Mutating a nanobody against a BLUF domain protein

The starting design was a 118-residue nanobody (VHH) that could not be placed reliably on its target, a BLUF domain-containing protein from Betaproteobacteria. All structures and binding changes here were computed, and none was checked by experiment.

Target sequence: MSSIAFSQFLYCSLLSAQAAPTCVADILRTARRANAERHITGVLVFDGERFCQYFEGPSQQVADLAARIGQDPCHTGFEPLYHGPLLGARRFPAWPMAYALASDIEPLERLCALRGLPAVELLTDLIPEFDLGPAVAA

Starting nanobody: EVQLVESGGGLVQPGGSLTLSCAASGFTSSTDGMAWYRQAPGKKRELVAAIAGDGYTEYMDSVKGRFTISRDNAKNSVYLQMNSLRAEDTAVYYCARNNEMGLGRISWGQGTLVTVSS

Structure prediction before any mutation:
Amino acid sequence: MSSIAFSQFLYCSLLSAQAAPTCVADILRTARRANAERHITGVLVFDGERFCQYFEGPSQQVADLAARIGQDPCHTGFEPLYHGPLLGARRFPAWPMAYALASDIEPLERLCALRGLPAVELLTDLIPEFDLGPAVAA
Amino acid sequence: EVQLVESGGGLVQPGGSLTLSCAASGFTSSTDGMAWYRQAPGKKRELVAAIAGDGYTEYMDSVKGRFTISRDNAKNSVYLQMNSLRAEDTAVYYCARNNEMGLGRISWGQGTLVTVSS
Repeated sequence: MSSIAFSQFLYCSLLSAQAAPTCVADILRTARRANAERHITGVLVFDGERFCQYFEGPSQQVADLAARIGQDPCHTGFEPLYHGPLLGARRFPAWPMAYALASDIEPLERLCALRGLPAVELLTDLIPEFDLGPAVAA
Repeated sequence: EVQLVESGGGLVQPGGSLTLSCAASGFTSSTDGMAWYRQAPGKKRELVAAIAGDGYTEYMDSVKGRFTISRDNAKNSVYLQMNSLRAEDTAVYYCARNNEMGLGRISWGQGTLVTVSS
């Protein structure tokens, strides 16, 4: 039987000029708790300027989360890069919402210019580099 | 900040077994998600196994039935039991941890080499 009941979603956006200093931490704490209850897993990447977030899980829950995120005042310029079925194993099965901090804006500039599965694949390739790169978080 | 140290890698014959360990130091939570990834020469890093804070586990298809991930929160450690090893399991194995105390940052170890060769 096909397992097309799961979906994945990827978007980019910009940190709002009006965002509170604790916005990222608050988003992560709340999302982690809520996503675990809904069997959603994923990653949020932040580079100081852009957000890029990927999440996967039951299709209705993914759609509901995407709609809510699009209205979050913490960011602007919400742009979906891909929304489609998840046809294989999850990419982040143990992580209700992992967080990666990028030390350079070029990777997300490149990623956010892509659409579709190529964007998701580039994100997956970049995650280890964000936390293993030569840059040191200040 | 969390630091991760892998151990247990080495040279083993096909069909053999190894246990990888990953010990964390620093501020951790019993609800952190943990995972093992691997990277073979010339290939991209891939997820091997993951274990959630509540004990839920998931495995890549090619290791199901052969590998078991487990955690010991008292020792702040995650393990990968690898049985029935094959040549294609040769890789550097990396521990990864979603550090809830550090805003869910992904922390990586430096890796431990597993070589499966006759």

Numbering runs sequentially along each chain, without an antibody scheme, and residues are the nanobody's unless labelled as the target's. Each variant was built on and compared with the working design, meaning the best one up to that point.

1. N98V/G104Y made two CDR3 positions more hydrophobic, neither with a known partner on the target. The predicted effect was negative. The nanobody still had no dependable placement, so no contact explained the result.

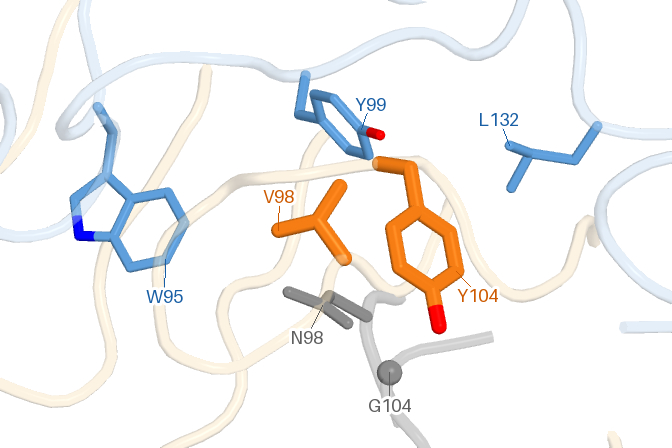
N98V/G104Y near target W95, Y99 and L132, with the old binder laid onto the new pose, old side chains gray, new ones orange and target residues blue. Here and below, any dashes link polar atoms that lie close in one sampled model; some don't hold up in repeat predictions, and the text doesn't count them.

2. G104S/R105Y replaced a flexible glycine and a positive charge in CDR3, both without defined contacts, with hydroxyl-bearing residues. This was predicted to impair binding, and the orientation stayed uncertain.

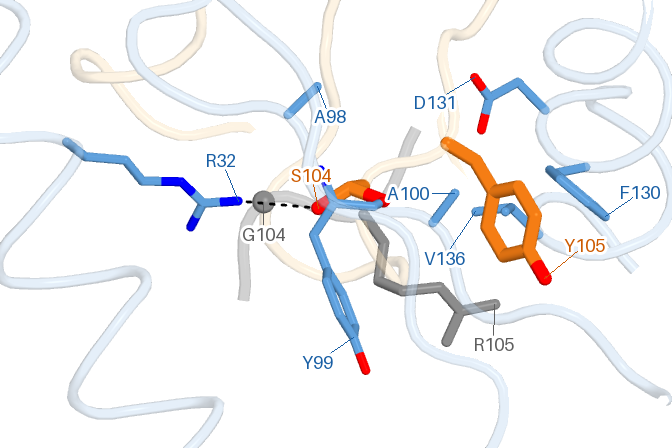
G104S/R105Y with target R32, A98, Y99 and D131.

3. I51L/A96K reshaped a hydrophobic CDR2 residue and put a long, charged side chain at the base of CDR3. Neither original residue had an assignable partner. By the model, the variant was less likely to bind, and it gave no trustworthy interface.

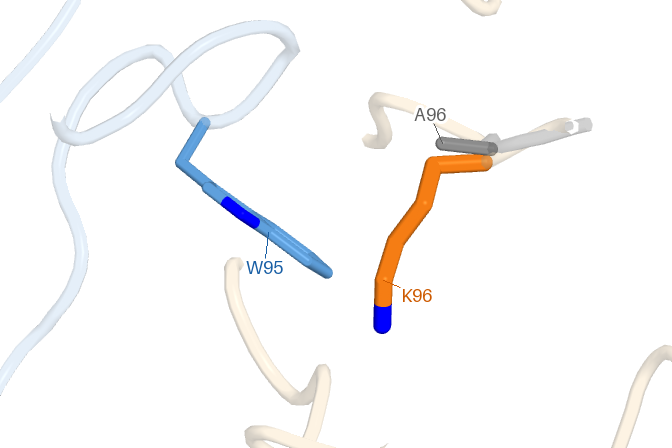
A96K beside target W95, with the old binder overlaid on the new pose.

4. G33F/R105W put large aromatics into CDR1 and CDR3, at positions whose contacts were unknown. The pair was predicted to weaken binding. The added hydrophobic surface did not settle the nanobody on a site.

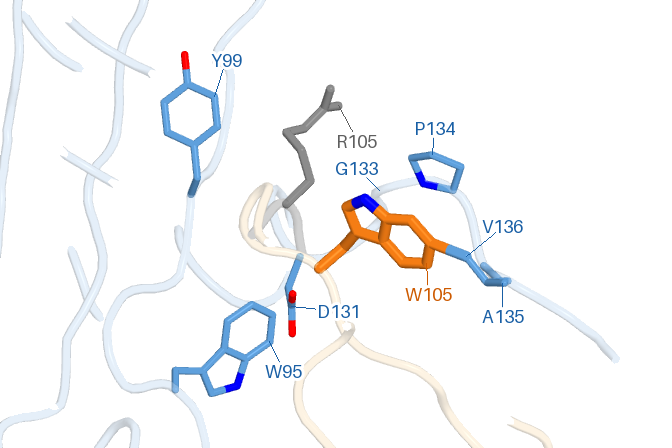
R105W with target W95, Y99, D131 and P134.

5. G33Y/E100Q added a phenol ring to CDR1 and neutralized a CDR3 acid, again with no established contacts beforehand. Its predicted effect was negative, and the placement was too doubtful to show why.

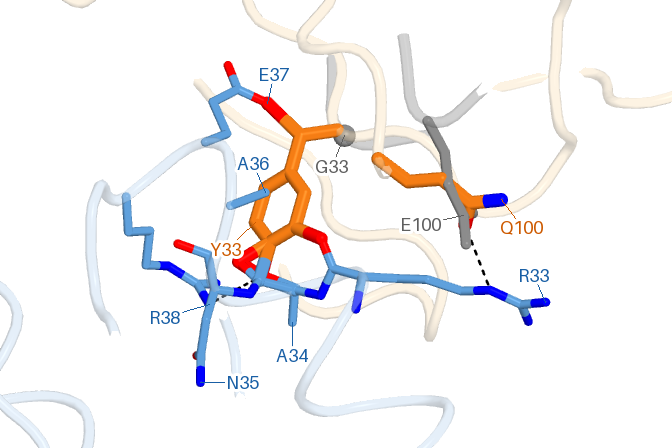
G33Y/E100Q near target residues R33 to R38, with the old binder superposed on the new pose.

6. L103I/G104Q introduced beta branching and a polar amide at adjacent CDR3 positions that lacked defined partners. The model made this variant less likely to bind. No clear binding mode emerged.

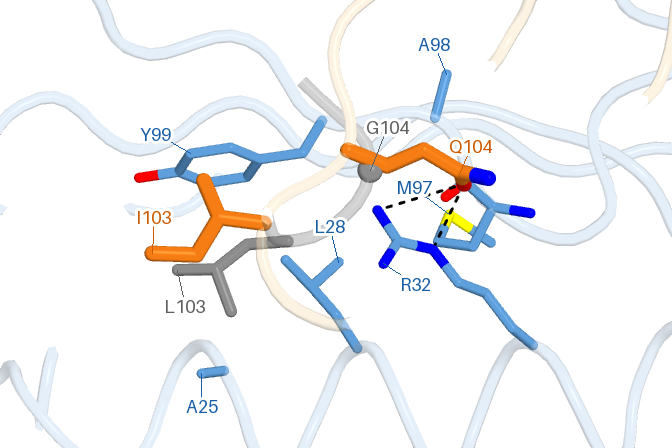
L103I/G104Q with target A25, L28, R32 and Y99.

7. N98Y/I106H placed polar rings on both sides of CDR3, where the old contacts were unresolved. The mutations were predicted to impair binding, and neither ring could be located reliably against the target.

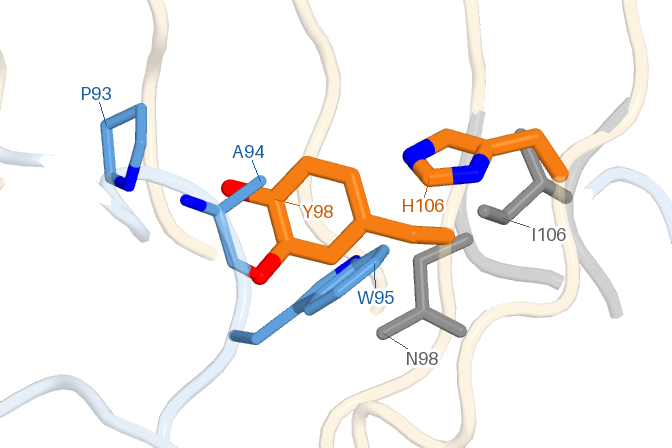
N98Y/I106H near target P93, A94 and W95, with the old binder laid onto the new pose.

8. L103V/R105W shortened one CDR3 side chain and traded another's charge for an indole. Neither had a known partner. The predicted effect was negative, with the complex still poorly defined.

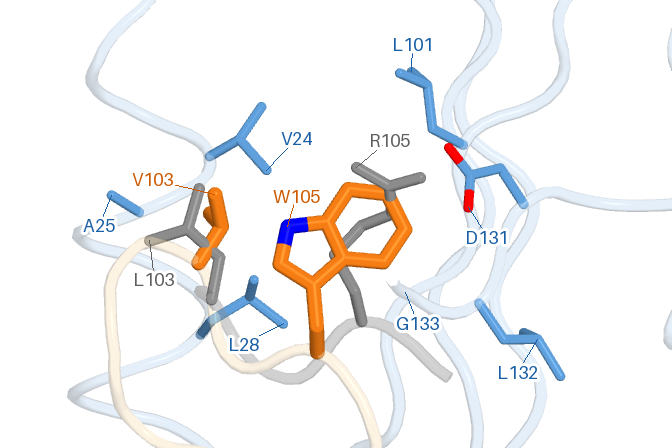
L103V/R105W with target A25, L28, L101 and D131.

9. G33W/Y56D added bulk to CDR1 and replaced a CDR2 aromatic with an acid, at positions without assignable contacts. This was predicted to weaken binding. No credible pose offered a reason, and the starting sequence remained the working design.

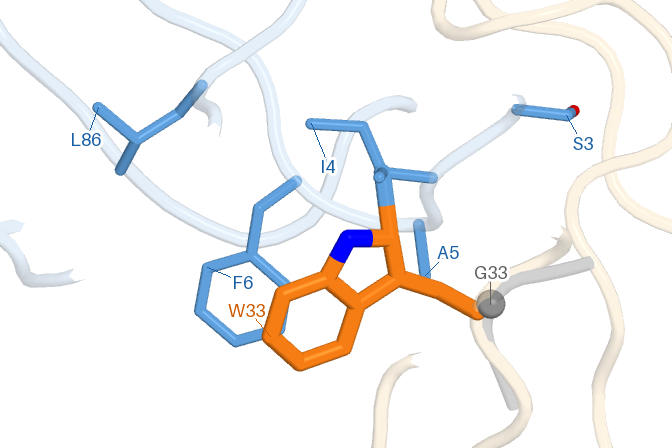
G33W near target I4, F6 and L86, with the old binder overlaid on the new pose.

10. M34A/M101D trimmed a CDR1 methionine and made a CDR3 methionine acidic. Neither had defined contacts. The pair was predicted to strengthen binding greatly and became the working design. The nanobody now had a clear placement: A35, A96 and N98 gathered around W95 in a target loop, I106 paired backbones with the target strand at Y99, and L103 lay against target helix residues A25 and L28. Yet the new A34 only grazed target A94 and W95, and D101 had no consistent partner, so the benefit was probably indirect. Position 34 usually faces a nanobody's core, and shrinking it may have let CDR1 adjust around target W95. Aspartate may also have suited an exposed loop position.

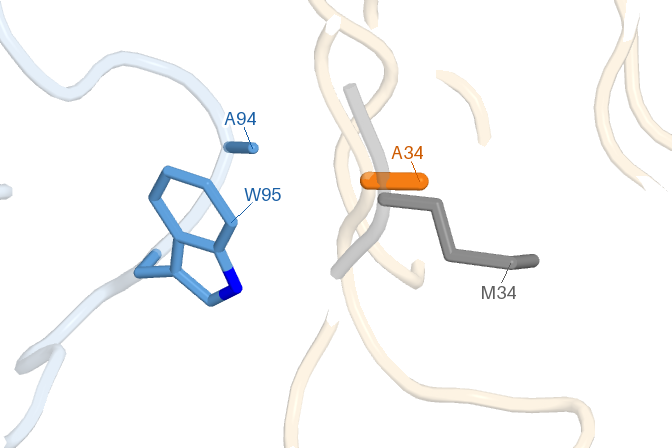
M34A beside target A94 and W95.

11. A52Y/G102D enlarged a CDR2 alanine that rested on target A94 and charged a CDR3 glycine that had no lasting contact. The predicted effect was strongly negative, and the defined pose disappeared. Tyrosine may have crowded the target loop, or aspartate may have disfavored a turn that glycine allowed.

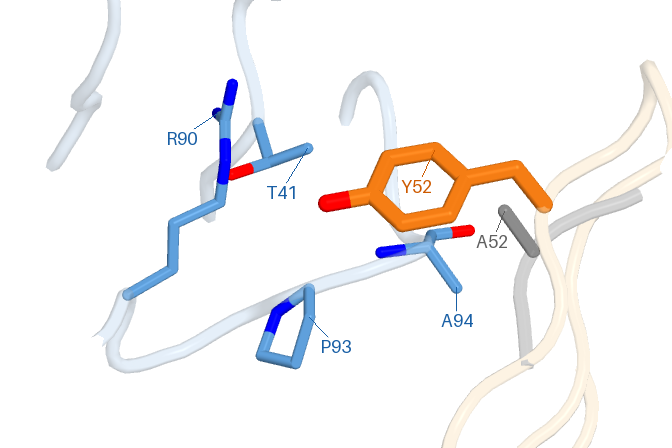
A52Y with target T41, R90, P93 and A94.

12. G33M/E58Q changed two residues facing that loop. The backbone of G33 in CDR1 had hydrogen-bonded to target W95, while E58 in CDR2 had touched target R90 and P93 and hydrogen-bonded to the backbone of that arginine. By the model, the variant was far less likely to bind, and its placement became unreliable. Every variant that enlarged G33 fared worse, suggesting a need for glycine's size or flexibility, although each carried a second mutation.

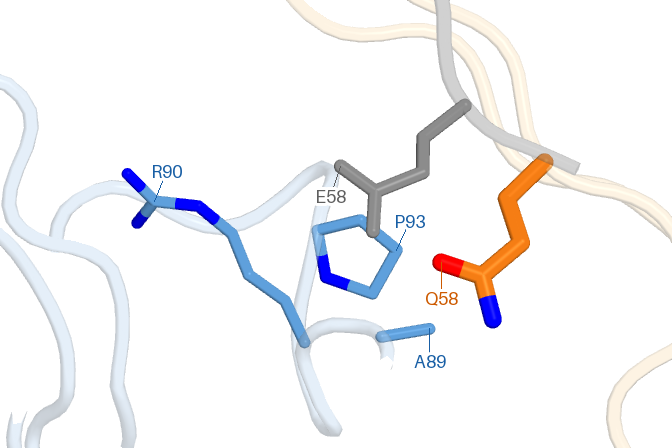
E58Q with target A89, R90 and P93.

13. A96P/L103M altered CDR3, where A96 had touched target W95. L103 had contacted target A25, L28 and Y99, with its backbone hydrogen-bonded to target R32. The mutations were predicted to impair binding severely. P96 still met target W95, and M103 kept its predecessor's contacts except for exchanging target L28 for V24. Elsewhere, G33 gained a backbone hydrogen bond with target A94 and Y37 reached target W95, but A35 lost that tryptophan, and A50 and A52 both lost target A94. Proline may have distorted the strand leading into CDR3 and changed how the target loop was seated, though its effect was not isolated.

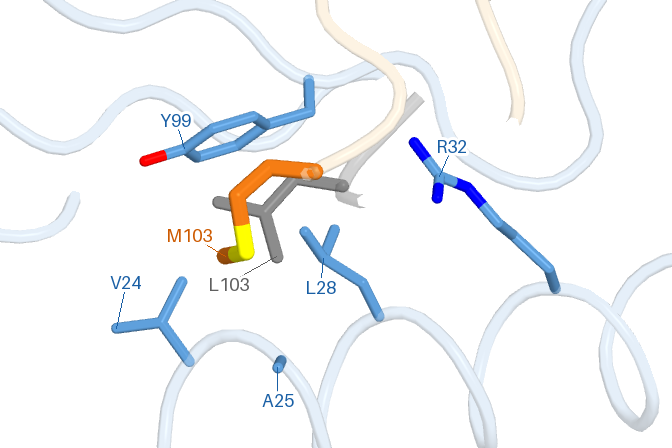
L103M with target V24, A25, L28, R32 and Y99.

14. T31S/A34M removed a methyl group from a CDR1 threonine with no stable contact and restored methionine where A34 had brushed target A94 and W95. This was predicted to weaken binding sharply, and the nanobody could no longer be placed. Since D101 was retained and T31S was conservative, the result pointed to A34 as important in variant 10, without proving it.

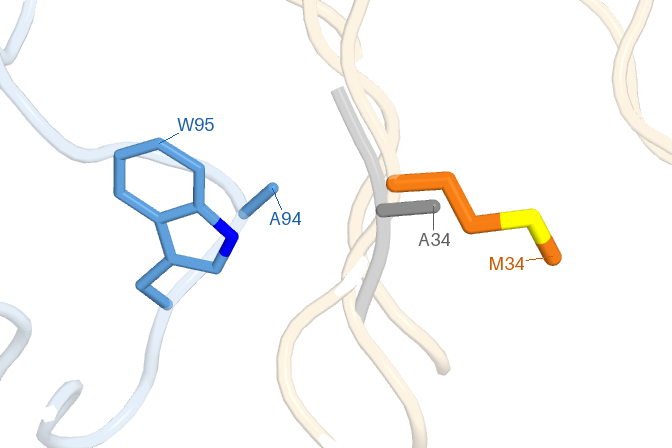
A34M beside target A94 and W95.

15. A35S/I106N made two nonpolar residues polar. A35 in CDR1 and I106 in CDR3 had both pressed against target W95, and I106 had also touched target A98 and paired backbones with target Y99. The predicted effect was very negative, leaving no dependable pose. Burying a hydroxyl or an amide against the tryptophan probably cost hydration without supplying good replacement hydrogen bonds.

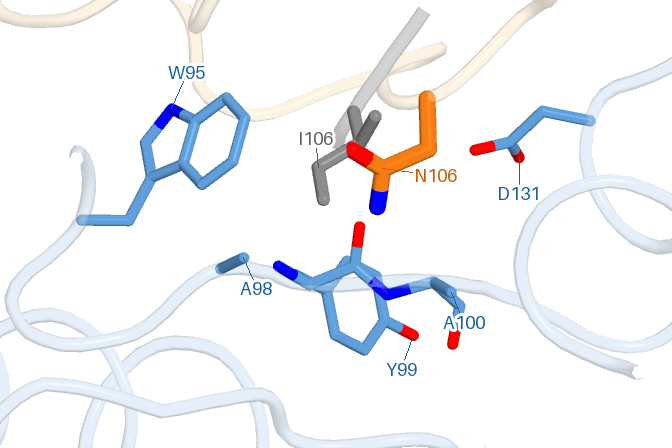
I106N near target W95, A98 and Y99, with the variant laid onto the earlier design's pose.

16. A52I/G53H enlarged two CDR2 neighbors at target A94, which A52 had rested on and G53 had only skimmed. The model made this variant much less likely to bind, and its orientation was uncertain. Together with variant 11, this suggested little room for bulk there, though position 52 was never changed alone.

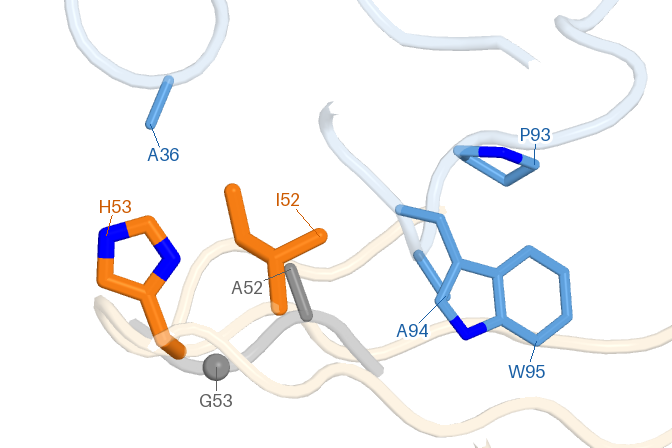
A52I/G53H with target A36, P93, A94 and W95.

17. N98L/L103Y replaced a CDR3 asparagine that had contacted and hydrogen-bonded to target W95. It also replaced the leucine that had touched target A25, L28 and Y99 and bonded through its backbone to target R32. The pair was predicted to improve binding greatly and was kept. L98 gave up the hydrogen bond but lay against both W95 and A98 of the target, while Y103 retained only target A25 and L28. G104 gained a backbone hydrogen bond with target Y99, and E58 reached target A89. Meanwhile, A52 left target A94, and Y37 and E58 lost their hydrogen bonds to the target backbone at R91 and R90, respectively. Better nonpolar packing and longer strand pairing plausibly outweighed these losses, but neither mutation could be credited alone. Hydrophobicity was no guarantee, since variants with V98, Y98, I103, V103 or M103 had fared worse in other sequence contexts.

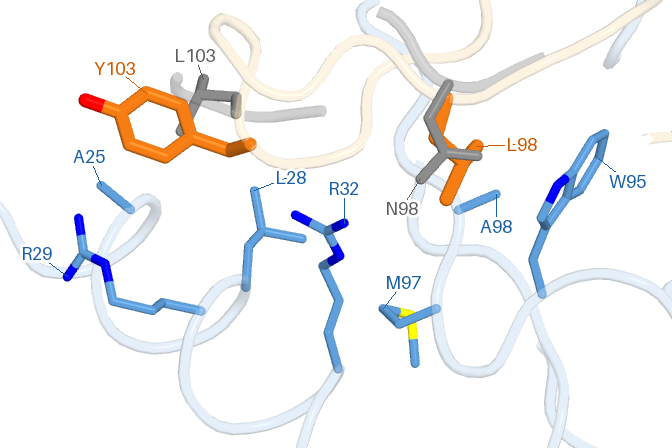
N98L/L103Y with target A25, L28, R32, W95 and A98.

The best design overall was variant 17, carrying M34A/N98L/M101D/L103Y. It had a confidently modelled interface and was predicted to bind far better than the start.

Final nanobody: EVQLVESGGGLVQPGGSLTLSCAASGFTSSTDGAAWYRQAPGKKRELVAAIAGDGYTEYMDSVKGRFTISRDNAKNSVYLQMNSLRAEDTAVYYCARLNEDGYGRISWGQGTLVTVSS

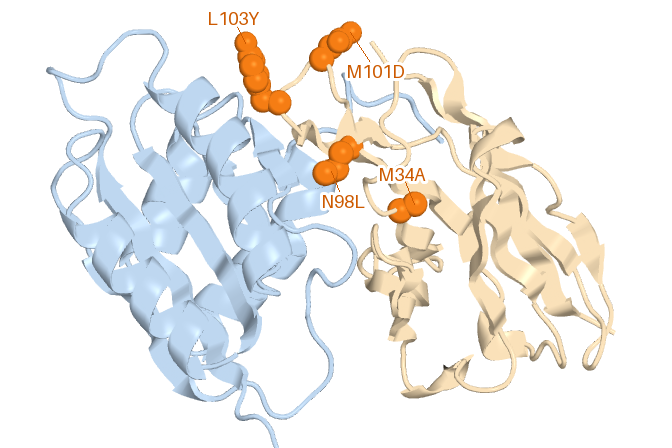
The final complex, with the target pale blue, the nanobody pale orange and side chains that differ from the start as orange spheres.

For this target, the predictions favored a close, nonpolar fit around its W95. Small A35 and A96 and aliphatic L98 and I106 supplied that fit, and the G33 backbone added a hydrogen bond. L47, A50 and E58 covered nearby target P93. The backbones of G104 and I106 paired with the target strand at Y99, while the Y103 ring covered target helix residues A25 and L28.

Complementary charges surrounded this center, with salt bridges from D32 and E100 to target R32, from K44 to target D125, and from R105 to target D131. Framework residues R45 and W108 added packing at target P128. These roles came from the final model and were not tested singly.

The predictions also favored keeping positions 33, 34, 52 and 53 small, even where they made little direct contact. With the caution that all mutations came in pairs, they argued against bulk at those positions, proline at 96, and polar replacements at 35 and 106 beside the target's tryptophan.